The target is a dynactin domain-containing protein from Spirurina, and the sequence used here may be just one domain of it. The binder is a nanobody (VHH).

Target sequence: MRREHVTKSHKAEQWAQCAKFNYLLNALECVLRKFESAVQHCSVERLSRLAQLQLEMAAQERMIDQYIDLLKTDHLDENTSSANLEKGITYFQELFGILI

Starting nanobody: QVQLQESGGGLVQAGGSLRLSCAASGRTSGLLIMAWFRQTPGKEREFVAAIIWKRGRTLYADSVKGRLTISRGNAKNTVSLQMNVLKPDDTAVYYCAAFIRQGFMLRAYWGQGTQVTVSS

The two are predicted to dock like this:
């Protein structure tokens, strides 16, 4: 009973954190779909800027990829902060504005 | 992952022509753009030409318009760069690039580069 109660409580908190991350990743997906569309109409100047920013973009993508891996391997838990993912979403939203 | 393989570089006299080719292999679903960049020692990579993959729209740097032509190759996920009326200023390492959406990632992949040398 007590082991099951503690395990159930931890699973519920972990489930809630995973649900939050899935929601944030869906929001990021929407931002990235807009980014994809903007790339279809990209100018030479904007493409050149995109290439110059590739290292910064790669750092954001690496961080996002780490959270995706935690979800896929069931290692994301209630102690995993969402702050960096939220900043990543903001980063791509601002990048979208530069590319339009 | 994705690998880019360039070919076709070499030494050519001013006014001559070369044709570069680049093939992308691996996880290429989500391909958005294939492009060529070039780099001379001590300078940053500069944009040369690109194809927006879905629509086939081409883009060119002002310095190469009318002399260089980017096109899709015959093989899957292949581009070529036809380089005409080459000048010594075109001497550089030419890099193929692919910008690909992979899941929640937008990734840039680069080839190893191919040297183009235009002698006077």
């Amino acid at each position: 009973m007590r082991r099951e109660h503690v395990t159930k409580s931890h699973k519920a908190e972990q489930w809630a954190q995973c649900a939050k991350f899935n929601y944030l990743l869906n929001a990021l997906e929407c931002v990235l779909r807009k980014f994809e569309s903007a790339v279809q109409h990209c100018s030479v100047e904007r493409l050149s800027r995109l290439a110059q920013l590739q290292l910064e973009m790669a750092a954001q993508e690496r961080m996002i990829d780490q959270y995706i891996d935690l979800l896929k391997t069931d290692h994301l838990d209630e102690n995993t902060s969402s702050a960096n993912l939220e900043k990543g979403i903001t980063y791509f939203q601002e990048l979208f504005g530069i590319l339009i | 992952q994705v690998q880019l393989q360039e070919s076709g570089g070499g030494l050519v006299q001013a006014g001559g022509s070369l044709r570069l080719s680049c093939a992308a292999s691996g996880r290429t679903s989500g391909l958005l753009i294939m492009a060529w960049f070039r780099q001379t020692p001590g300078k940053e990579r500069e944009f040369v030409a690109a194809i927006i993959w879905k629509r086939g729209r081409t883009l060119y740097a002002d310095s190469v318009k009318g002399r260089l032509t980017i096109s899709r190759g015959n093989a899957k996920n292949t581009v070529s760069l036809q380089m005409n009326v080459l000048k010594p200023d075109d001497t550089a390492v030419y890099y193929c690039a692919a910008f690909i959406r992979q899941g929640f990632m937008l990734r840039a992949y680069w080839g190893q580069g191919t040297q183009v040398t235009v002698s006077s």

The site is mostly helical, with nonpolar target residues such as L25, F35, V39, L47 and M57 alongside the acidic E29, E36 and E61. All structures and outcomes here are computed, not measured. Numbering runs sequentially along each chain, not by an antibody scheme. Each design is compared with its parent, the best design so far.

## Design 1

Q: What does G to P at position 103, in CDR3, do?

A: Predicted affinity rises, and the substitution is kept. Either residue only grazes target E29, but the neighboring binder F104 gains a backbone hydrogen bond to E29, while binder F99 loses contact with target L47. Proline may stiffen the loop in a useful shape.

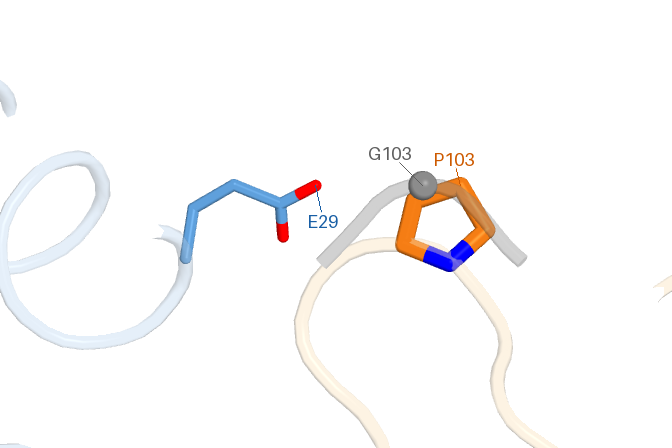
G to P at position 103 near target E29, with the old residue gray, the new one orange and the target blue. Each close-up shows one of several predicted models, with close polar atoms joined by dashes; only those that persist from model to model count as bonds in the text.

## Design 2

Q: How does R to G at position 107, in CDR3, fare?

A: It is expected to help and is carried forward. The arginine pairs with target D65 in the starting design but has no stable partner in the parent. Glycine brushes target M57, and binder Y109 gains a hydrogen bond to target E61, perhaps because there is more room.

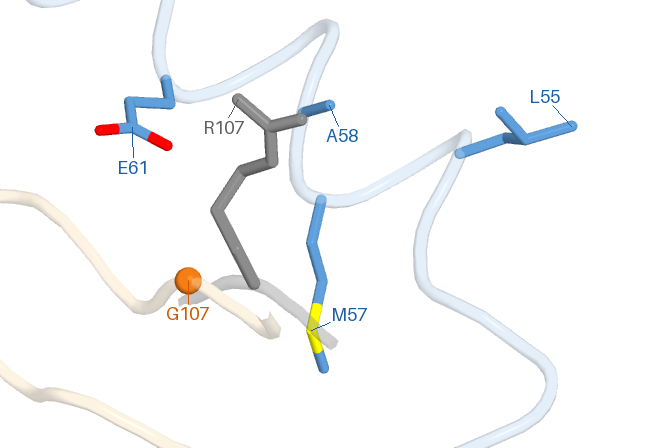
R to G at position 107, with target M57 and E61.

## Design 3

Q: What follows from R to I at position 101, in CDR3?

A: Predicted affinity is about the same, so the parent stays. Isoleucine still lies against target L32 and E36 but gives up salt bridges to E29 and E36. Binder F104 loses its backbone hydrogen bond, while binder W110 gains a hydrogen bond to target Q54, which may partly compensate.

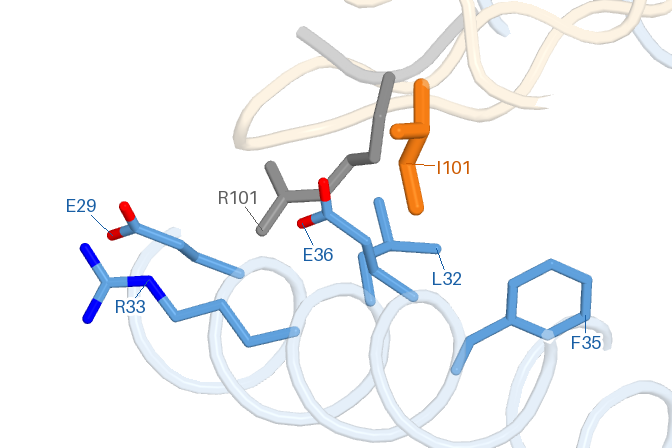
R to I at position 101, with target E29, L32 and E36.

## Design 4

Q: What about L to W at position 106, in CDR3?

A: The design is predicted to bind more weakly. Leucine nestles against target F35, M57 and F92. Tryptophan keeps both phenylalanines and reaches target L50 and L95, but loses M57. The bulky ring may fit this nonpolar patch less comfortably.

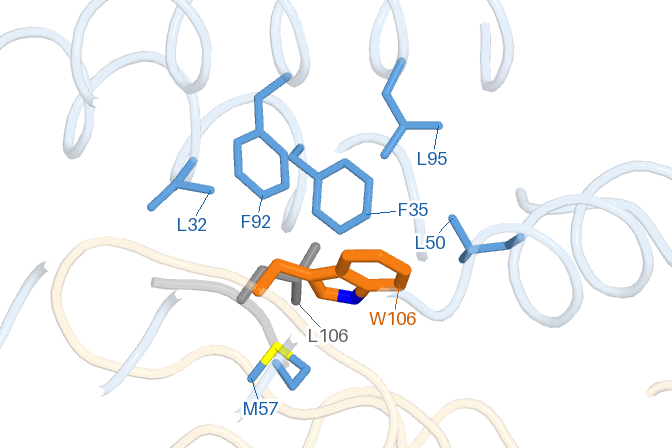
L to W at position 106, with target F35, L50, M57, F92 and L95.

## Design 5

Q: What does R to Q at position 57, in CDR2, do?

A: The predicted effect is roughly neutral. Arginine hydrogen-bonds to the target backbone at Q40 and C42 and leans on H41, whereas glutamine only skims Q40. Binder L59 also loses target V44. These contacts apparently add little.

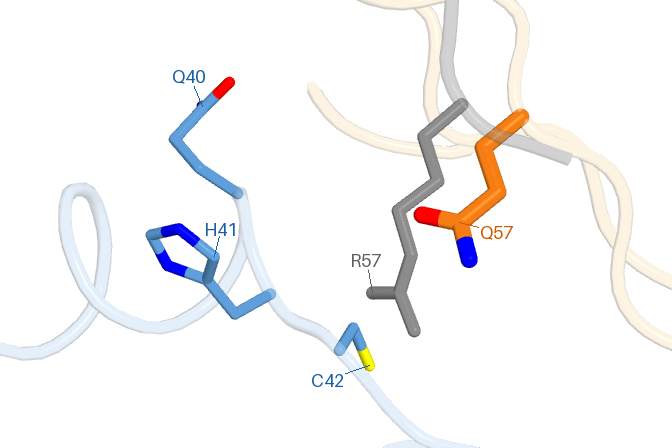
R to Q at position 57, with target Q40, H41 and C42.

## Design 6

Q: What happens with L to T at position 32 in CDR1, plus F to D at position 99 and F to Y at position 104 in CDR3?

A: Predicted affinity falls sharply. In the parent, these residues meet target E36, L47/L50 and L25/E29/I68, respectively. The variant cannot be placed reliably, so its contacts are unknown. An aspartate beside leucines is plausibly costly, but no substitution can be singled out.

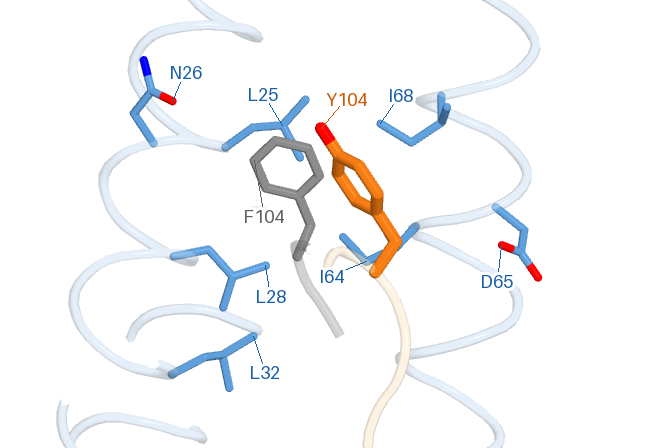
F to Y at position 104, overlaid on the parent's pose, with target L25, I64 and I68.

## Design 7

Q: How does I to V at position 33, in CDR1, compare?

A: Predicted affinity hardly moves. The side chain trades target V39 for L47, while binder L59 and L106 lose target V44 and F92, respectively. A smaller nonpolar residue seems adequate here.

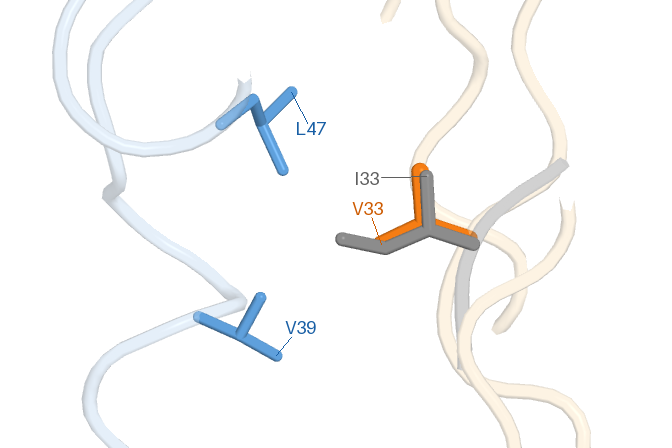
I to V at position 33, with target V39 and L47.

## Design 8

Q: What comes of L to N at position 32, in CDR1?

A: It is computed to be unfavorable. Leucine rests against target E36, whereas asparagine hydrogen-bonds to it, and binder R27 gains a salt bridge to target E61. Nonpolar contact may be worth more here than a hydrogen bond that competes with water.

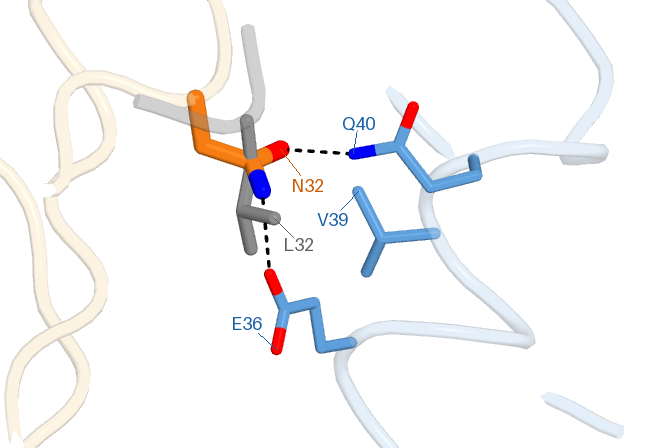
L to N at position 32, with target E36, V39 and Q40.

## Design 9

Q: What does R to D at position 57, in CDR2, do?

A: It is computed to make little difference. Aspartate loses arginine's hold on target Q40, H41 and C42, and binder L59 loses target V44, while binder F104 and M105 gain contacts. Tolerance of a charge reversal suggests that position 57 contributes little.

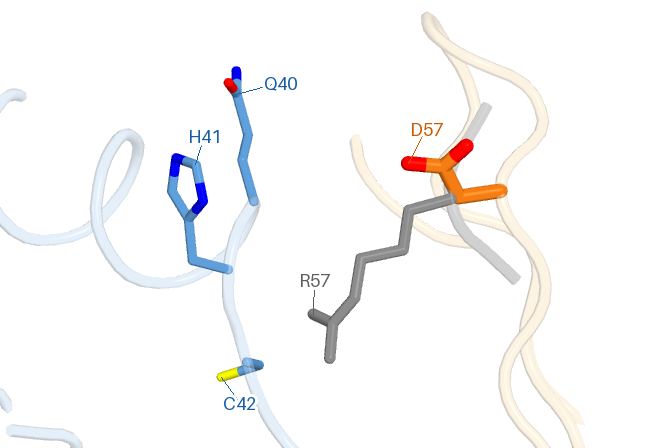
R to D at position 57, with target Q40, H41 and C42.

## Design 10

Q: How does F to I at position 104, in CDR3, fare?

A: It is expected to hurt greatly. Isoleucine keeps target L25 and I68 and adds I64, but loses both the packing and the backbone hydrogen bond with E29. The flat ring may span this surface and seat the loop as a branched side chain cannot.

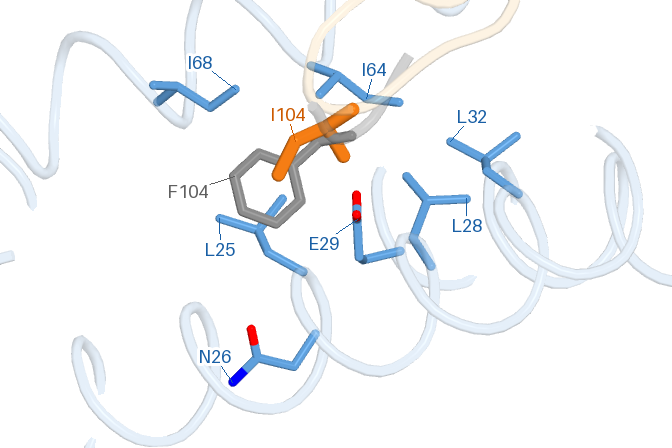
F to I at position 104, with target L25, E29, I64 and I68.

## Design 11

Q: What about R to Y at position 57 in CDR2, with F to Y at position 99 and G to F at position 107 in CDR3?

A: The predicted effect is strongly negative. The parent's residues meet target Q40/H41/C42, L47/L50 and, lightly, M57, but the variant has no trustworthy bound arrangement to compare. A ring at position 107 might crowd the loop, though this is not tested alone.

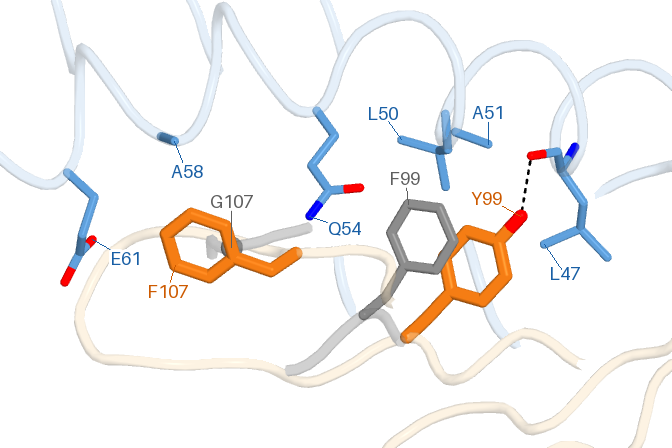
F to Y at position 99 and G to F at position 107, with target L47, L50, A58 and E61.

## Design 12

Q: What follows from I to R at position 33, in CDR1?

A: The design is predicted to bind far more weakly. Isoleucine sits against target V39, while arginine hydrogen-bonds to the backbone of V39 and C42 and touches Q40 and L47. Binder M105 and L106 lose target I64 and F92, respectively. Burying a charge probably costs more than the new bonds repay.

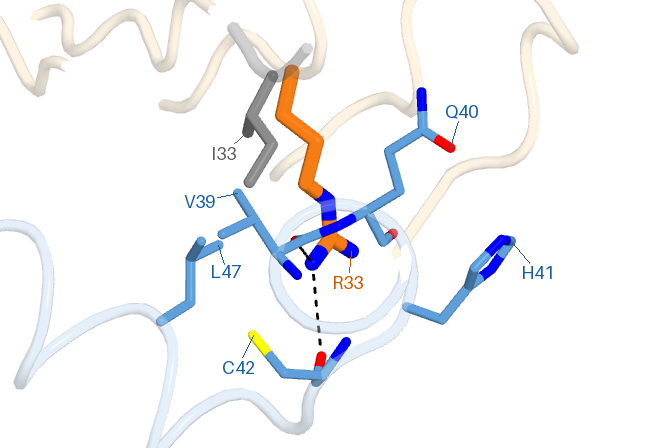
I to R at position 33, with target V39, Q40, C42 and L47.

## Design 13

Q: How do R to N at position 101, P to S at position 103 and L to F at position 106 combine in CDR3?

A: Predicted affinity falls. Asparagine replaces the salt bridges with hydrogen bonds to target E36 and the L32 backbone, and serine makes only glancing contact. Phenylalanine reaches target L32, L50 and L55 but, like tryptophan, loses M57. Binder F104 also loses its hydrogen bond to target E29. The individual effects cannot be separated.

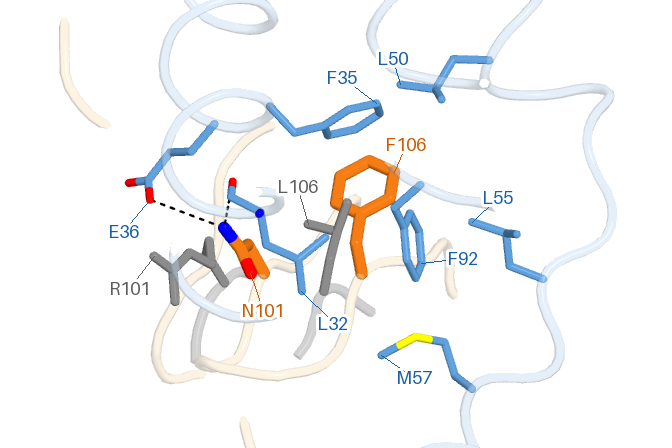
L to F at position 106 and R to N at position 101, with target L32, F35, E36 and M57.

## Design 14

Q: What does L to N at position 59, in CDR2, do?

A: Predicted affinity holds about level. The side chain keeps target V44 and exchanges S43 for L47. Binder Y109 loses its hydrogen bond to target E61, while binder R27 gains a salt bridge there, so the changes may offset each other.

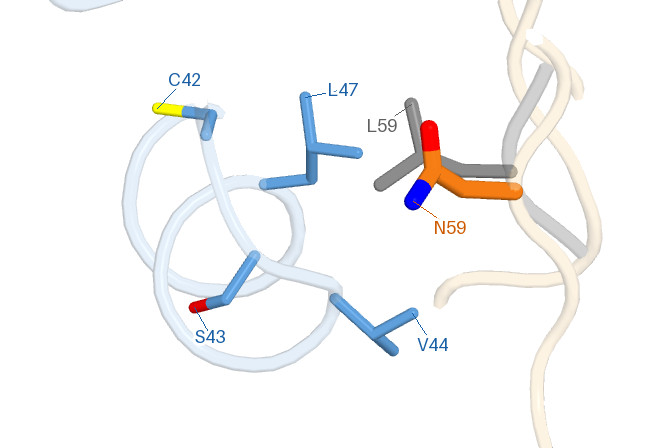
L to N at position 59, with target S43, V44 and L47.

## Design 15

Q: How does K to L at position 54, in CDR2, compare?

A: The predicted effect is negligible. Both side chains merely brush target Q40 and no other contact changes, suggesting a peripheral position.

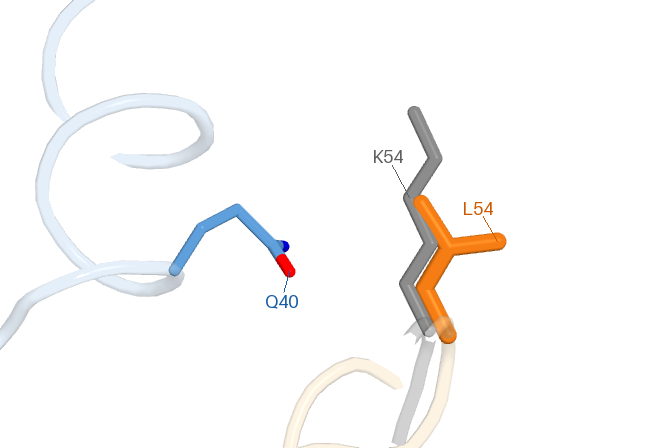
K to L at position 54, with target Q40.

## Design 16

Q: What happens with L to I at position 32 in CDR1, plus F to Y at position 99 and Y to F at position 109 in CDR3?

A: The design is predicted to bind more tightly, and all three are kept. Binder I32 still meets target E36, and binder Y99 keeps target L50 but not L47. Binder F109 trades a hydrogen bond with target E61 for nonpolar contact with M57, while binder R27 forms a salt bridge to E61. The credit belongs to the set, but tyrosine at position 99, also present in design 11, is evidently acceptable in this company.

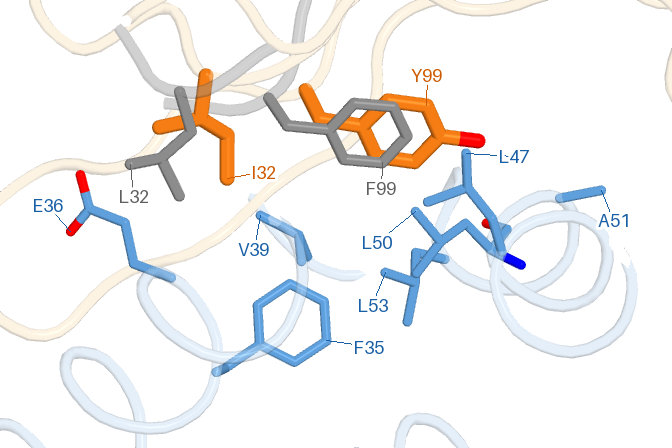
F to Y at position 99 and L to I at position 32, with target E36, L47 and L50.

## What the predictions favor

Design 16 is the best overall and is predicted to bind far more tightly than the start. It carries the new residues I32, Y99, P103, G107 and F109.

Final nanobody: QVQLQESGGGLVQAGGSLRLSCAASGRTSGLIIMAWFRQTPGKEREFVAAIIWKRGRTLYADSVKGRLTISRGNAKNTVSLQMNVLKPDDTAVYYCAAYIRQPFMLGAFWGQGTQVTVSS

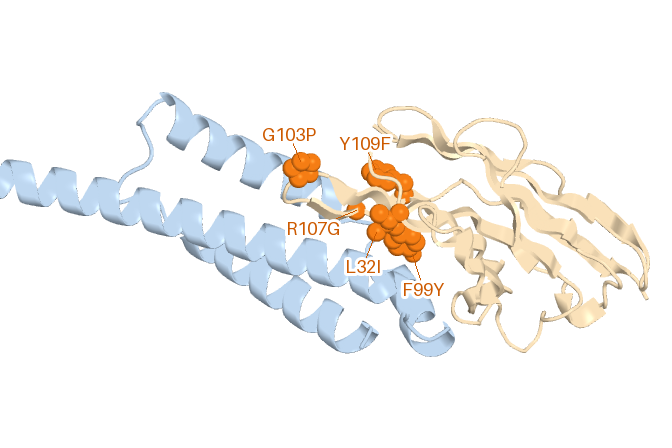
The final complex, with the target pale blue, the binder pale orange and side chains that differ from the start as orange spheres.

The predictions favor an interface carried by well-fitted nonpolar side chains in CDR3 and CDR1. In CDR3, that means phenylalanine at position 104 against target L25, E29 and I68, and leucine at 106 against target F35 and F92, supported by proline at 103 and glycine at 107. In CDR1, it means leucine or isoleucine at 32 beside target E36, and isoleucine or valine at 33 near target V39 and L47. Binder Y99 and F109 are favored only as part of a combination.

Binder positions 54, 57, 59 and 101 tolerate the single substitutions tried, even where hydrogen bonds or salt bridges are lost. The predictions argue against arginine at 33, asparagine at 32, isoleucine at 104 and a ring as large as tryptophan at 106, even though each makes new contacts.